The target was a helix-turn-helix domain-containing protein from Alphaproteobacteria.

Target sequence: MEIRQRIGWNLRRLRAGREITQEDFATDSGFDRGYISGVERGVRNPSILVLERIATALGVDVVELLDARKANEFAEQRRGGM

Starting antibody Fv, with heavy and light chains each numbered sequentially: VH: EVQLQESGAELMKPGASVKISCKATGYTRRGRVYEWIKQRPGHSLEWIGEIKLLARSSYYNEKVKGKVTFTADASSNTAYMQLSSLTSEDSAVYYCARWYLLKNYWGQGTTLTVSS VL: DIELTQSPATLSVTPGDSVSLSCRASQSVSNRLHWYQQKSHESPRLLIKYATMLDSGIPSRFSGSGSGTDFTLSINSVETEDFGVYFCQQTRQMPFTFGGGTKLDIK

Predicted structure:
Amino acid sequence: MEIRQRIGWNLRRLRAGREITQEDFATDSGFDRGYISGVERGVRNPSILVLERIATALGVDVVELLDARKANEFAEQRRGGM
Amino acid sequence: EVQLQESGAELMKPGASVKISCKATGYTRRGRVYEWIKQRPGHSLEWIGEIKLLARSSYYNEKVKGKVTFTADASSNTAYMQLSSLTSEDSAVYYCARWYLLKNYWGQGTTLTVSS
Amino acid sequence: DIELTQSPATLSVTPGDSVSLSCRASQSVSNRLHWYQQKSHESPRLLIKYATMLDSGIPSRFSGSGSGTDFTLSINSVETEDFGVYFCQQTRQMPFTFGGGTKLDIK
């Protein structure tokens, strides 16, 4: 899994675990919704400082956005209609 | 601001059932997880479990298995906890609580008294 | 279940004293440890979230430290409004659990 896709899947995973929609997360964390959508789709290359802002908003360490195993597991659970 | 408004105090007899409500106000599209916590007089806090409204799932502490049922009405932002087969050990204050991102909210508590 | 052991059970202090309250977990909870204050007849109030983050509106005399299994809540220069019971909570693993509490009394 490419690194931007890994970040995207981990953001989806962490957000879903908190029952937060993509729109609400973007709005309440001070991000443009289109930007967060792009991060989750793996088409944005967020800076380290942007990743830290995202992780802080979720109450996690930035390494949670980089976790390869959890990203792969979550992506496999969601592949059915993709 | 989000406020959690719980239903009023209840005086119940052993063997009855009761349903406690928790209504979220001040939000129109915020978080969807409600947690429930029990506190007996002079005791610590005991986490009962949670209901996730988007996933439509509940997790119950094994200690309350068969005693407690969570339901919710997402359109009114209200969660419910039903306790069945009440005993004096169910006498406690029951809180609902929520985390949304880094924010933590608590209801005012519902006092349940079970006496014969 | 992850057991949280708080010590001391009761702490009597004079306003102006600095104090530390301990919470020890039976296994690692990473940074998923939160501190609450509860005054008589009130709901718990969040003080410290994720071990070290001061909640909004909480005075800076409160601070949290630790990770893994050993956690400390510190109060610099206790004020009379600080009396009450302090609970720690872990949210690493369900069922989430609370410590037994530390009662902070005026001497």
């Amino acid at each position: 899994m490419e690194i931007r896709q890994r970040i995207g899947w981990n953001l989806r995973r962490l957000r879903a675990g908190r029952e937060i929609t993509q729109e609400d997360f973007a709005t309440d964390s001070g991000f443009d919704r289109g930007y967060i959508s792009g991060v989750e789709r793996g088409v944005r290359n967020p800076s380290i400082l942007v990743l830290e802002r995202i992780a802080t908003a979720l109450g996690v360490d930035v390494v949670e956005l980089l976790d390869a195993r959890k990203a792969n597991e979550f992506a496999e659970q969601r592949r059915g209609g993709m | 601001e989000v406020q959690l408004q719980e239903s009023g105090a209840e005086l119940m007899k052993p063997g009855a059932s009761v349903k406690i409500s928790c209504k979220a106000t001040g939000y129109t599209r915020r978080g969807r997880v409600y947690e429930w916590i029990k506190q007996r007089p002079g005791h610590s806090l005991e986490w009962i479990g949670e209901i996730k409204l988007l996933a439509r799932s509940s997790y119950y502490n094994e200690k309350v298995k068969g005693k407690v049922t969570f339901t919710a009405d997402a359109s009114s932002n209200t969660a419910y906890m039903q306790l069945s087969s009440l005993t004096s050990e169910d006498s406690a204050v029951y809180y609902c609580a929520r985390w949304y991102l880094l924010k933590n909210y608590w209801g005012q508590g519902t006092t349940l008294t079970v006496s014969s | 279940d992850i057991e949280l052991t708080q010590s001391p059970a009761t702490l009597s202090v004079t306003p102006g004293d600095s104090v530390s309250l301990s919470c020890r977990a039976s296994q690692s909870v990473s940074n998923r440890l939160h501190w609450y204050q509860q005054k008589s007849h009130e709901s718990p109030r969040l003080l410290i979230k994720y071990a070290t983050m001061l909640d909004s509106g909480i005075p800076s005399r409160f601070s949290g430290s630790g990770s893994g299994t050993d956690f400390t809540l510190s109060i610099n220069s206790v004020e009379t409004e600080d009396f009450g019971v302090y609970f720690c909570q872990q949210t690493r693993q369900m069922p989430f659990t609370f410590g037994g509490g530390t009662k902070l009394d005026i001497k």

All structures and binding outcomes here were computed, and none was measured.

## Variant 1: heavy 54 and 101

We began with heavy leucine 54 to isoleucine and heavy leucine 101 to glutamate. Leu54 lay against the target's Glu19 and hydrogen-bonded to it through the backbone, while Leu101 rested on the target's Ile20, Phe25 and Asp28.

Per the model, the pair probably lowered affinity, and the starting design remained our baseline. No reliable pose emerged. A carboxylate beside hydrophobic residues and an aspartate was a plausible culprit, though the mutations were not separated.

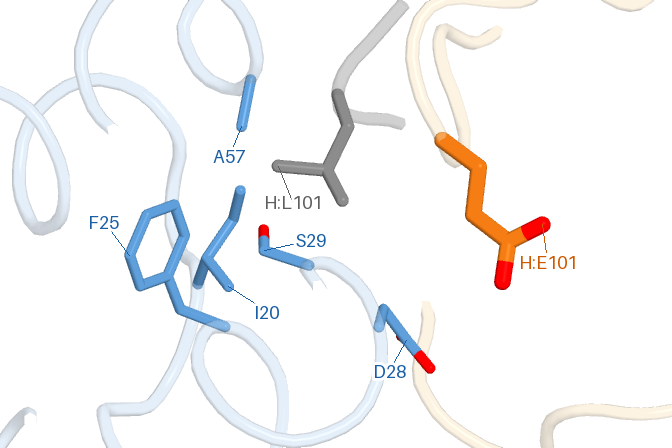
Heavy leucine 101 to glutamate, overlaid on the earlier pose near target Ile20, Phe25 and Asp28, with the old side chain gray, the new one orange and target residues blue. Only one of the repeated predictions is pictured each time, with dashes for its possible hydrogen bonds; the text counts only contacts that most of the models share.

## Variant 2: heavy 55 and 102

Next came heavy alanine 55 to valine and heavy leucine 102 to serine. Ala55's backbone bonded to target Glu19, and Leu102 grazed target Thr56, Ala57 and Gly59.

Incorporating both was predicted to reduce affinity. The model could not place this variant with confidence, so contacts offered no explanation.

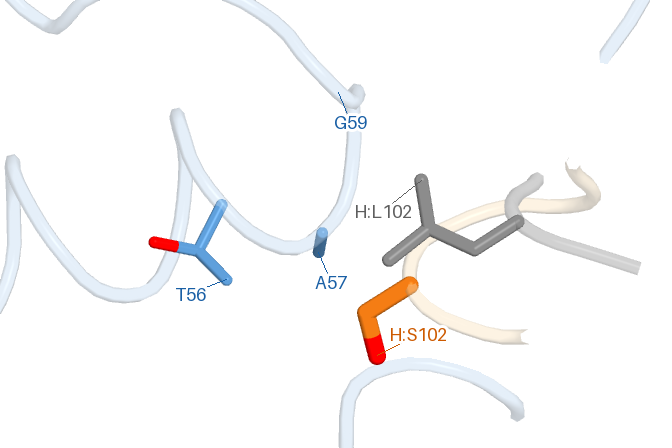
Heavy leucine 102 to serine, with target Thr56, Ala57 and Gly59.

## Variant 3: heavy 100 and 101

Here we had heavy tyrosine 100 to methionine and heavy leucine 101 to phenylalanine. Both CDR-H3 residues touched target Ile20 and Asp28, with Tyr100 hydrogen-bonding to the aspartate and Leu101 also reaching Phe25.

Predicted binding after these mutations was tentatively weaker, again without a dependable pose. Methionine could not replace the hydroxyl, and phenylalanine may have been too bulky.

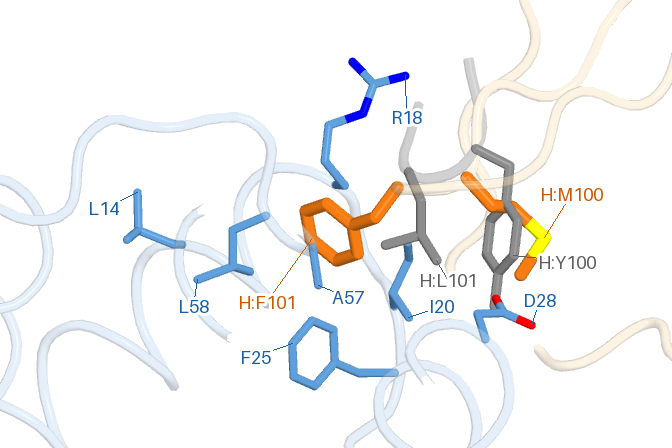
Heavy tyrosine 100 to methionine and leucine 101 to phenylalanine, with target residues including Ile20, Phe25 and Asp28.

## Variant 4: heavy 54 and 55

In CDR-H2, we tried heavy leucine 54 to arginine and heavy alanine 55 to asparagine. Both original backbones bonded to target Glu19, which Leu54 also leaned against.

The model suggested that affinity probably fell, and the pose was uncertain. Arginine near glutamate sounds attractive, but these larger side chains may have disturbed a loop that bound through its backbone.

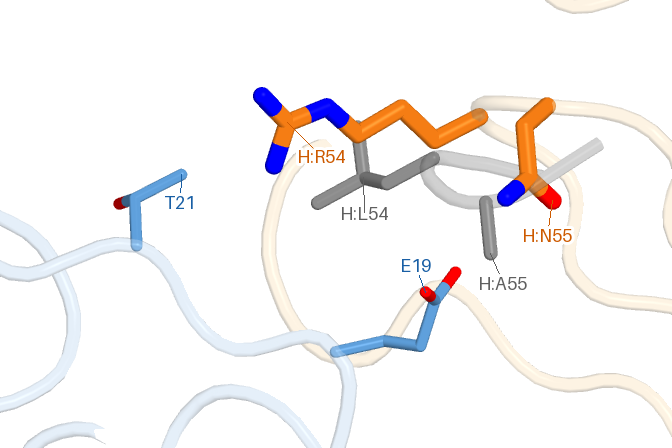
Heavy leucine 54 to arginine and alanine 55 to asparagine, overlaid on the earlier pose beside target Glu19 and Thr21.

## Variant 5: heavy 102

Then came heavy leucine 102 to histidine, where the leucine just brushed target Thr56, Ala57 and Gly59.

Incorporating histidine was expected to reduce affinity. No convincing pose was found, but a rigid, polar ring may have suited this small patch less than leucine did.

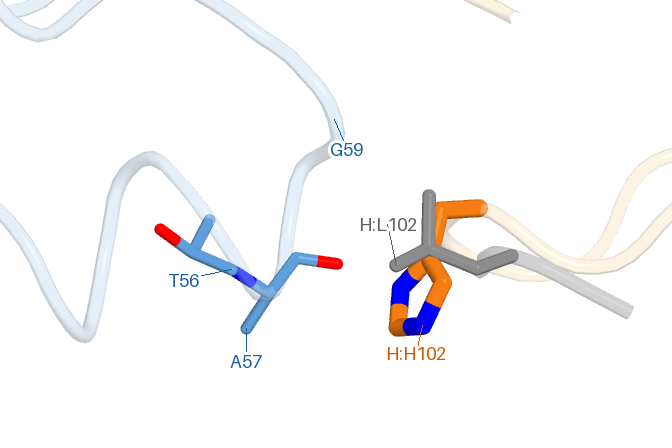
Heavy leucine 102 to histidine, with target Thr56, Ala57 and Gly59.

## Variant 6: heavy 100

Consider heavy tyrosine 100 to phenylalanine. The tyrosine sat against target Ile20 and Asp28 and hydrogen-bonded to the latter.

Computed binding after this mutation was tentatively reduced, with no trustworthy pose. Only a hydroxyl had been removed, which suggested that its bond to Asp28 mattered.

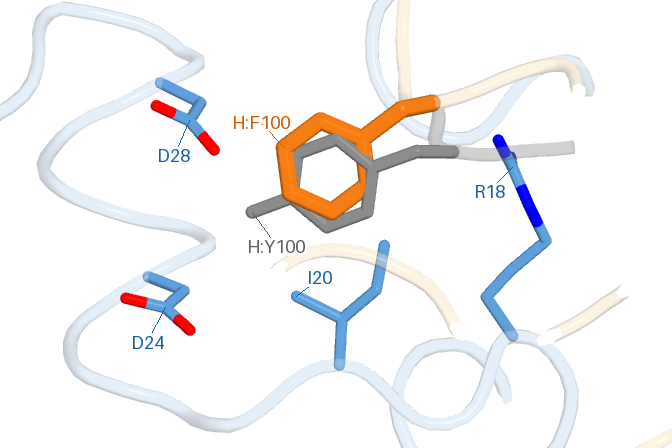
Heavy tyrosine 100 to phenylalanine, with target Arg18, Ile20, Asp24 and Asp28.

## Variant 7: heavy 54 and 100

This variant combined heavy leucine 54 to isoleucine with heavy tyrosine 100 to isoleucine. The original residues engaged target Glu19, and target Ile20 and Asp28, respectively.

Per the model, the combination probably lowered affinity, and the pose was unresolved. Losing the hydroxyl again could have been enough, although branching at heavy 54 might have contributed.

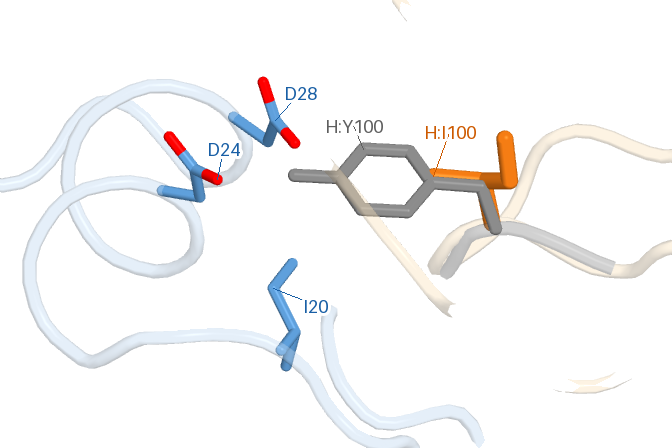
Heavy tyrosine 100 to isoleucine, with target Ile20, Asp24 and Asp28.

## Variant 8: light 32

In CDR-L1, we tried light arginine 32 to leucine. The arginine sat close to another positive charge, the target's Arg18.

Incorporating leucine was predicted to boost affinity greatly, and this became the baseline. Leu32 settled against target Val60. Heavy Val33 shifted from target Glu19 to Arg18, heavy Lys52 met target Gly17, and heavy Leu101 reached target Ala57. Replacing a repulsion with a hydrophobic contact apparently let both chains seat better.

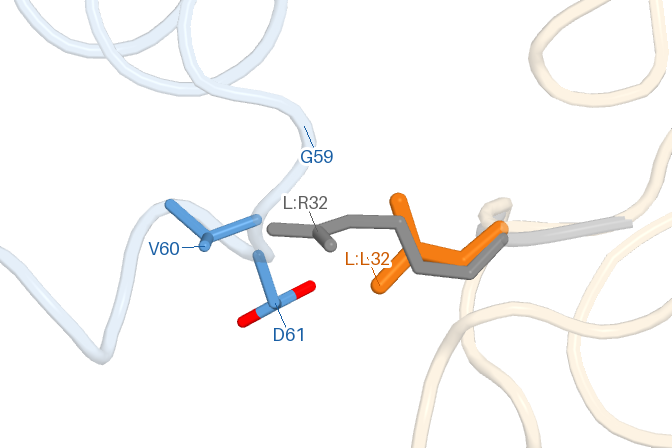
Light arginine 32 to leucine, with the old binder overlaid on the new pose near target Gly59, Val60 and Asp61.

## Variant 9: heavy 55 and light 31

Next were heavy alanine 55 to serine and light asparagine 31 to arginine. Ala55 had its backbone bond to target Glu19, while Asn31 had no consistent partner.

Predicted binding after the pair was tentatively improved, and both mutations joined the baseline. Ser55 kept the backbone bond and added another hydrogen bond to Glu19. Arg31 formed a salt bridge with target Glu52 and a hydrogen bond to target Thr56, while heavy Lys52 stopped resting on target Gly17. Both new side chains supplied donors to acidic groups, so either or both could have helped.

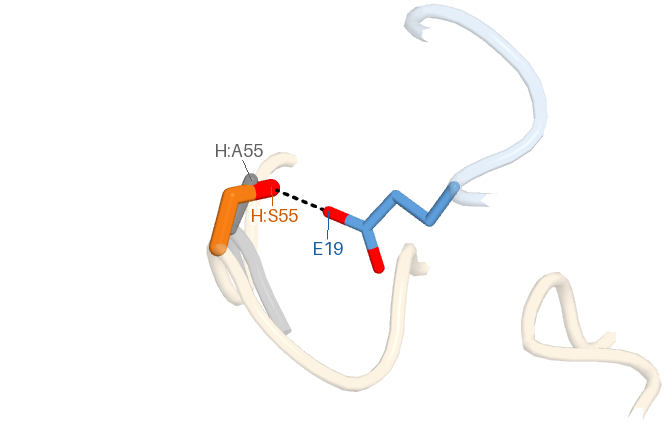
Heavy alanine 55 to serine, with target Glu19.

## Variant 10: heavy 100 and light 50

Heavy tyrosine 100 to phenylalanine now came with light tyrosine 50 to threonine. Tyr100 still touched target Ile20 and bonded to Asp28. Tyr50 covered target Thr56 and Gly59 and bonded to Thr56's backbone.

According to the model, affinity probably dropped sharply. Phe100 touched target Ile20, Asp24 and Asp28 without the hydrogen bond, and Thr50 scarcely reached Thr56. Heavy Leu101 picked up target Ser29, and light Leu32 picked up Gly59, but these apparently could not offset two lost bonds and a missing ring.

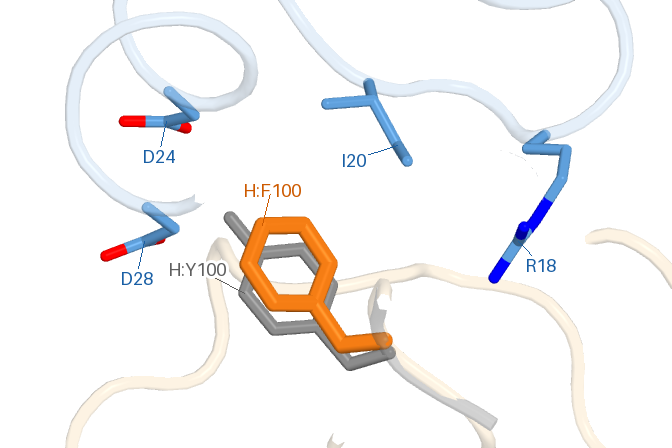
Heavy tyrosine 100 to phenylalanine, with target Arg18, Ile20, Asp24 and Asp28.

## Variant 11: heavy 52

We then tried heavy lysine 52 to histidine. The lysine bonded to the backbone of target Gly17 and lay along Glu19.

Incorporating histidine was predicted to reduce affinity greatly. Both contacts survived, although heavy Arg32 lost its bond to target Glu19's backbone and heavy Leu101 left target Ala57. The contacts hardly explained so large a drop. Perhaps lysine's positive charge mattered beside the glutamate.

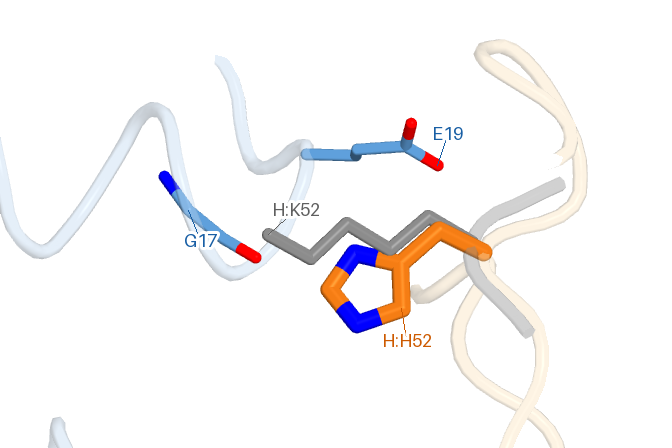
Heavy lysine 52 to histidine, with target Gly17 and Glu19.

## Variant 12: heavy 30

In CDR-H1 came heavy arginine 30 to tyrosine. The arginine rested against target Asp28 and formed a salt bridge with it.

Modelled binding after this mutation was tentatively weaker. Tyr30 lay against target Asp24 instead, and heavy Arg29 gained a salt bridge to that residue. The new bridge seemed an inadequate substitute for the one to Asp28.

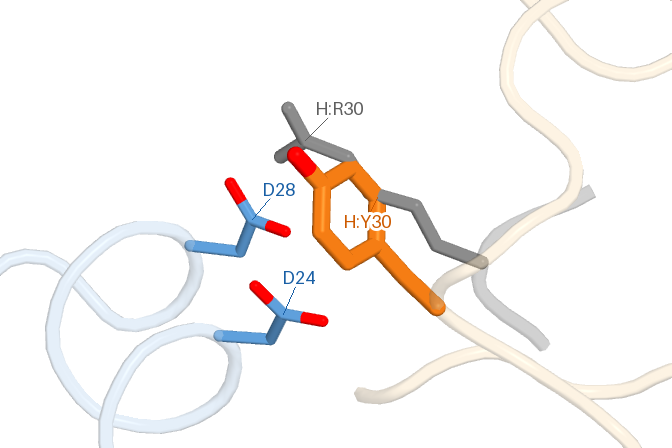
Heavy arginine 30 to tyrosine, with target Asp24 and Asp28.

## Variant 13: heavy 33 and 34

This variant carried heavy valine 33 to isoleucine and heavy tyrosine 34 to arginine. Val33 touched target Arg18, and Tyr34 made no lasting contact.

Per the model, these mutations probably left affinity about the same, and we kept the baseline. Ile33 still touched Arg18 and Arg34 found no partner, so little had changed. Heavy Arg32 lost its bond to target Glu19's backbone, suggesting that this loss alone did not explain variant 11.

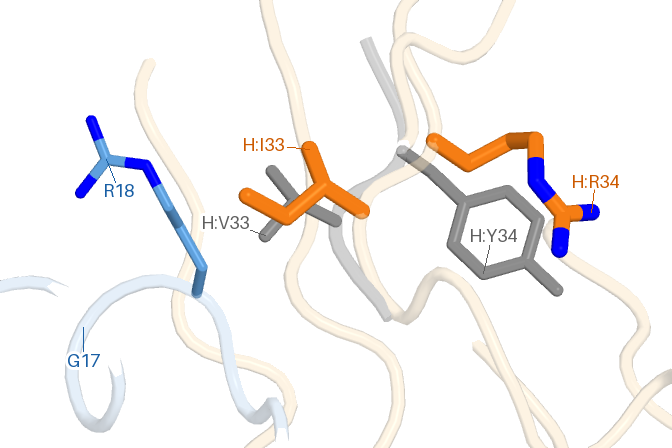
Heavy valine 33 to isoleucine and tyrosine 34 to arginine, with target Gly17 and Arg18.

## Variant 14: light 31 and 32

Next were light arginine 31 to lysine and light leucine 32 to phenylalanine. Arg31 engaged target Glu52 and Thr56, and Leu32 touched target Val60.

Incorporating both was expected to leave affinity essentially unaltered, so neither was carried forward. Lys31 reproduced the salt bridge and hydrogen bond. Phe32 spread across target Gly59, Val60 and Asp61, but light Ser30 lost its bond to Asp61. Preserving a positive charge beside a hydrophobic side chain seemed sufficient.

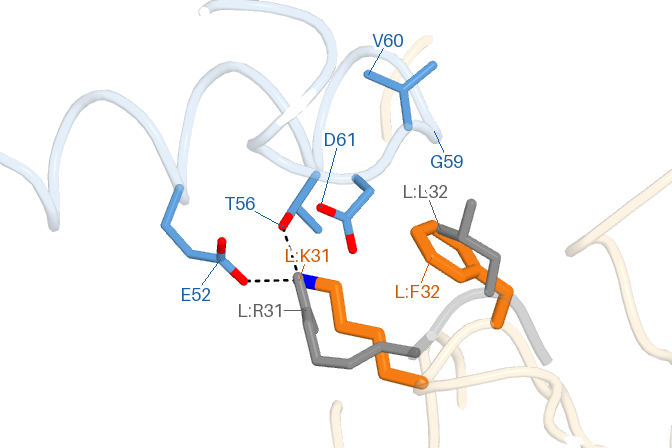
Light arginine 31 to lysine and leucine 32 to phenylalanine, with target Glu52, Thr56, Gly59, Val60 and Asp61.

## Variant 15: heavy 54 and 102

Here we had heavy leucine 54 to asparagine and heavy leucine 102 to serine. Leu54 had its side-chain contact and backbone bond with target Glu19, and Leu102 now rested on target Thr56 and Ala57.

Computed binding after the pair was tentatively reduced. Asn54 kept only the backbone bond, and heavy Leu53 lost its own bond to Glu19. Ser102 bonded to the backbone of target Thr56, which light Met53 also now touched. Those gains probably did not repay the leucines' lost packing.

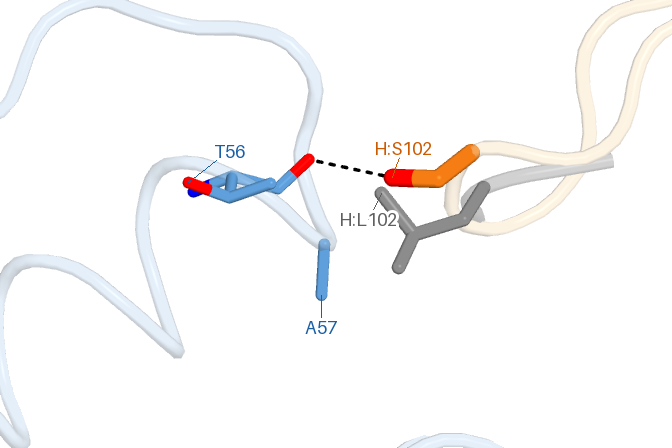
Heavy leucine 102 to serine, with target Thr56 and Ala57.

## Variant 16: heavy 55 and 100

Then came heavy serine 55 to histidine and heavy tyrosine 100 to histidine. Ser55 bonded twice to target Glu19, while Tyr100 touched target Ile20 and bonded to Asp28.

The model indicated that affinity probably decreased. His100 kept the tyrosine's contacts, but His55 retained only the backbone bond. Heavy Arg29, Lys52 and Leu101 gained contacts with target Asp24, Gly17 and Ser29, respectively. Losing the serine's bond may have been costly, or histidine may have imitated tyrosine imperfectly.

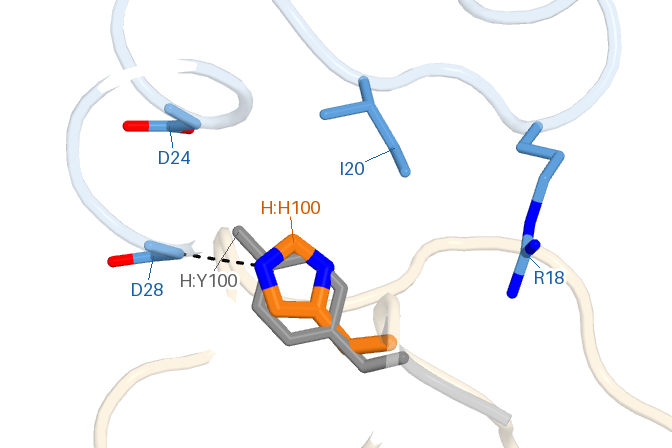
Heavy tyrosine 100 to histidine, with target Arg18, Ile20, Asp24 and Asp28.

## Variant 17: heavy 99

In CDR-H3, we tried heavy tryptophan 99 to glutamate. The tryptophan's backbone hydrogen-bonded to target Arg18.

Incorporating glutamate was predicted to reduce affinity. Despite its opposite charge, Glu99 only grazed Arg18, and the backbone bond disappeared. The large ring may have held the loop in position.

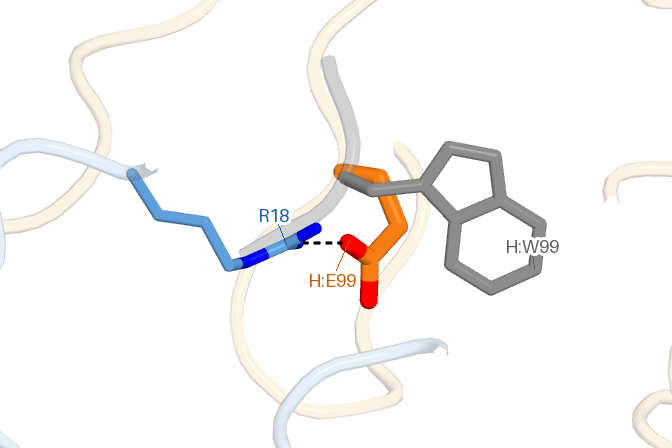
Heavy tryptophan 99 to glutamate, with target Arg18.

## Variant 18: heavy 27 and light 91

This variant paired heavy tyrosine 27 to asparagine with light threonine 91 to isoleucine. The original residues lightly touched target Asp28 and Gly59, respectively.

Predicted binding after these mutations was tentatively weaker. Asn27 had no regular contact, while Ile91 pressed more fully against Gly59. These small differences did not explain the outcome, though Tyr27 may have supported its own loop.

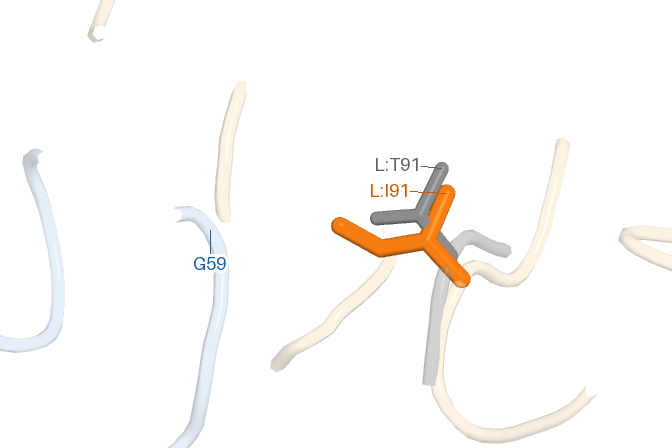
Light threonine 91 to isoleucine, with target Gly59.

## What the predictions favored

The best design was variant 9, carrying light arginine 32 to leucine, light asparagine 31 to arginine and heavy alanine 55 to serine. Its interface was confidently modelled, and it was predicted to bind far better than the start.

Final sequence: VH: EVQLQESGAELMKPGASVKISCKATGYTRRGRVYEWIKQRPGHSLEWIGEIKLLSRSSYYNEKVKGKVTFTADASSNTAYMQLSSLTSEDSAVYYCARWYLLKNYWGQGTTLTVSS VL: DIELTQSPATLSVTPGDSVSLSCRASQSVSRLLHWYQQKSHESPRLLIKYATMLDSGIPSRFSGSGSGTDFTLSINSVETEDFGVYFCQQTRQMPFTFGGGTKLDIK

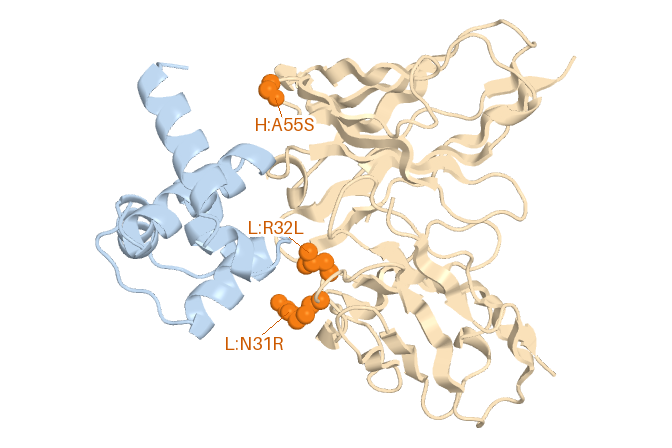
The final complex, with the target pale blue, the binder pale orange and the side chains that differ from the start as orange spheres.

On the light chain, the predictions favored a hydrophobic residue at 32 against target Val60, and arginine or lysine at 31 facing target Glu52. The best design also kept light Tyr50 over target Thr56 and Gly59, with light Ser30 and Arg92 engaging target Asp61 and Glu64.

On the heavy chain, they favored Lys52 and a small hydrogen-bond donor, Ser55, beside target Glu19, which the backbones of heavy 53 to 55 held. Target Asp28 was best served by the charge of heavy Arg30 and the hydroxyl of heavy Tyr100. Heavy Trp99 appeared to support a backbone bond to target Arg18, while leucines at heavy 101 and 102 covered target Phe25, Thr56 and Ala57. Evidence for several of these positions came only from paired mutations.

Above all, the predictions argued against arginine at light 32, near target Arg18. They also disfavored histidine at heavy 52, giving up the bonds to target Asp28, and replacing the interface leucines or heavy Trp99 with polar residues, even when an opposite charge lay nearby.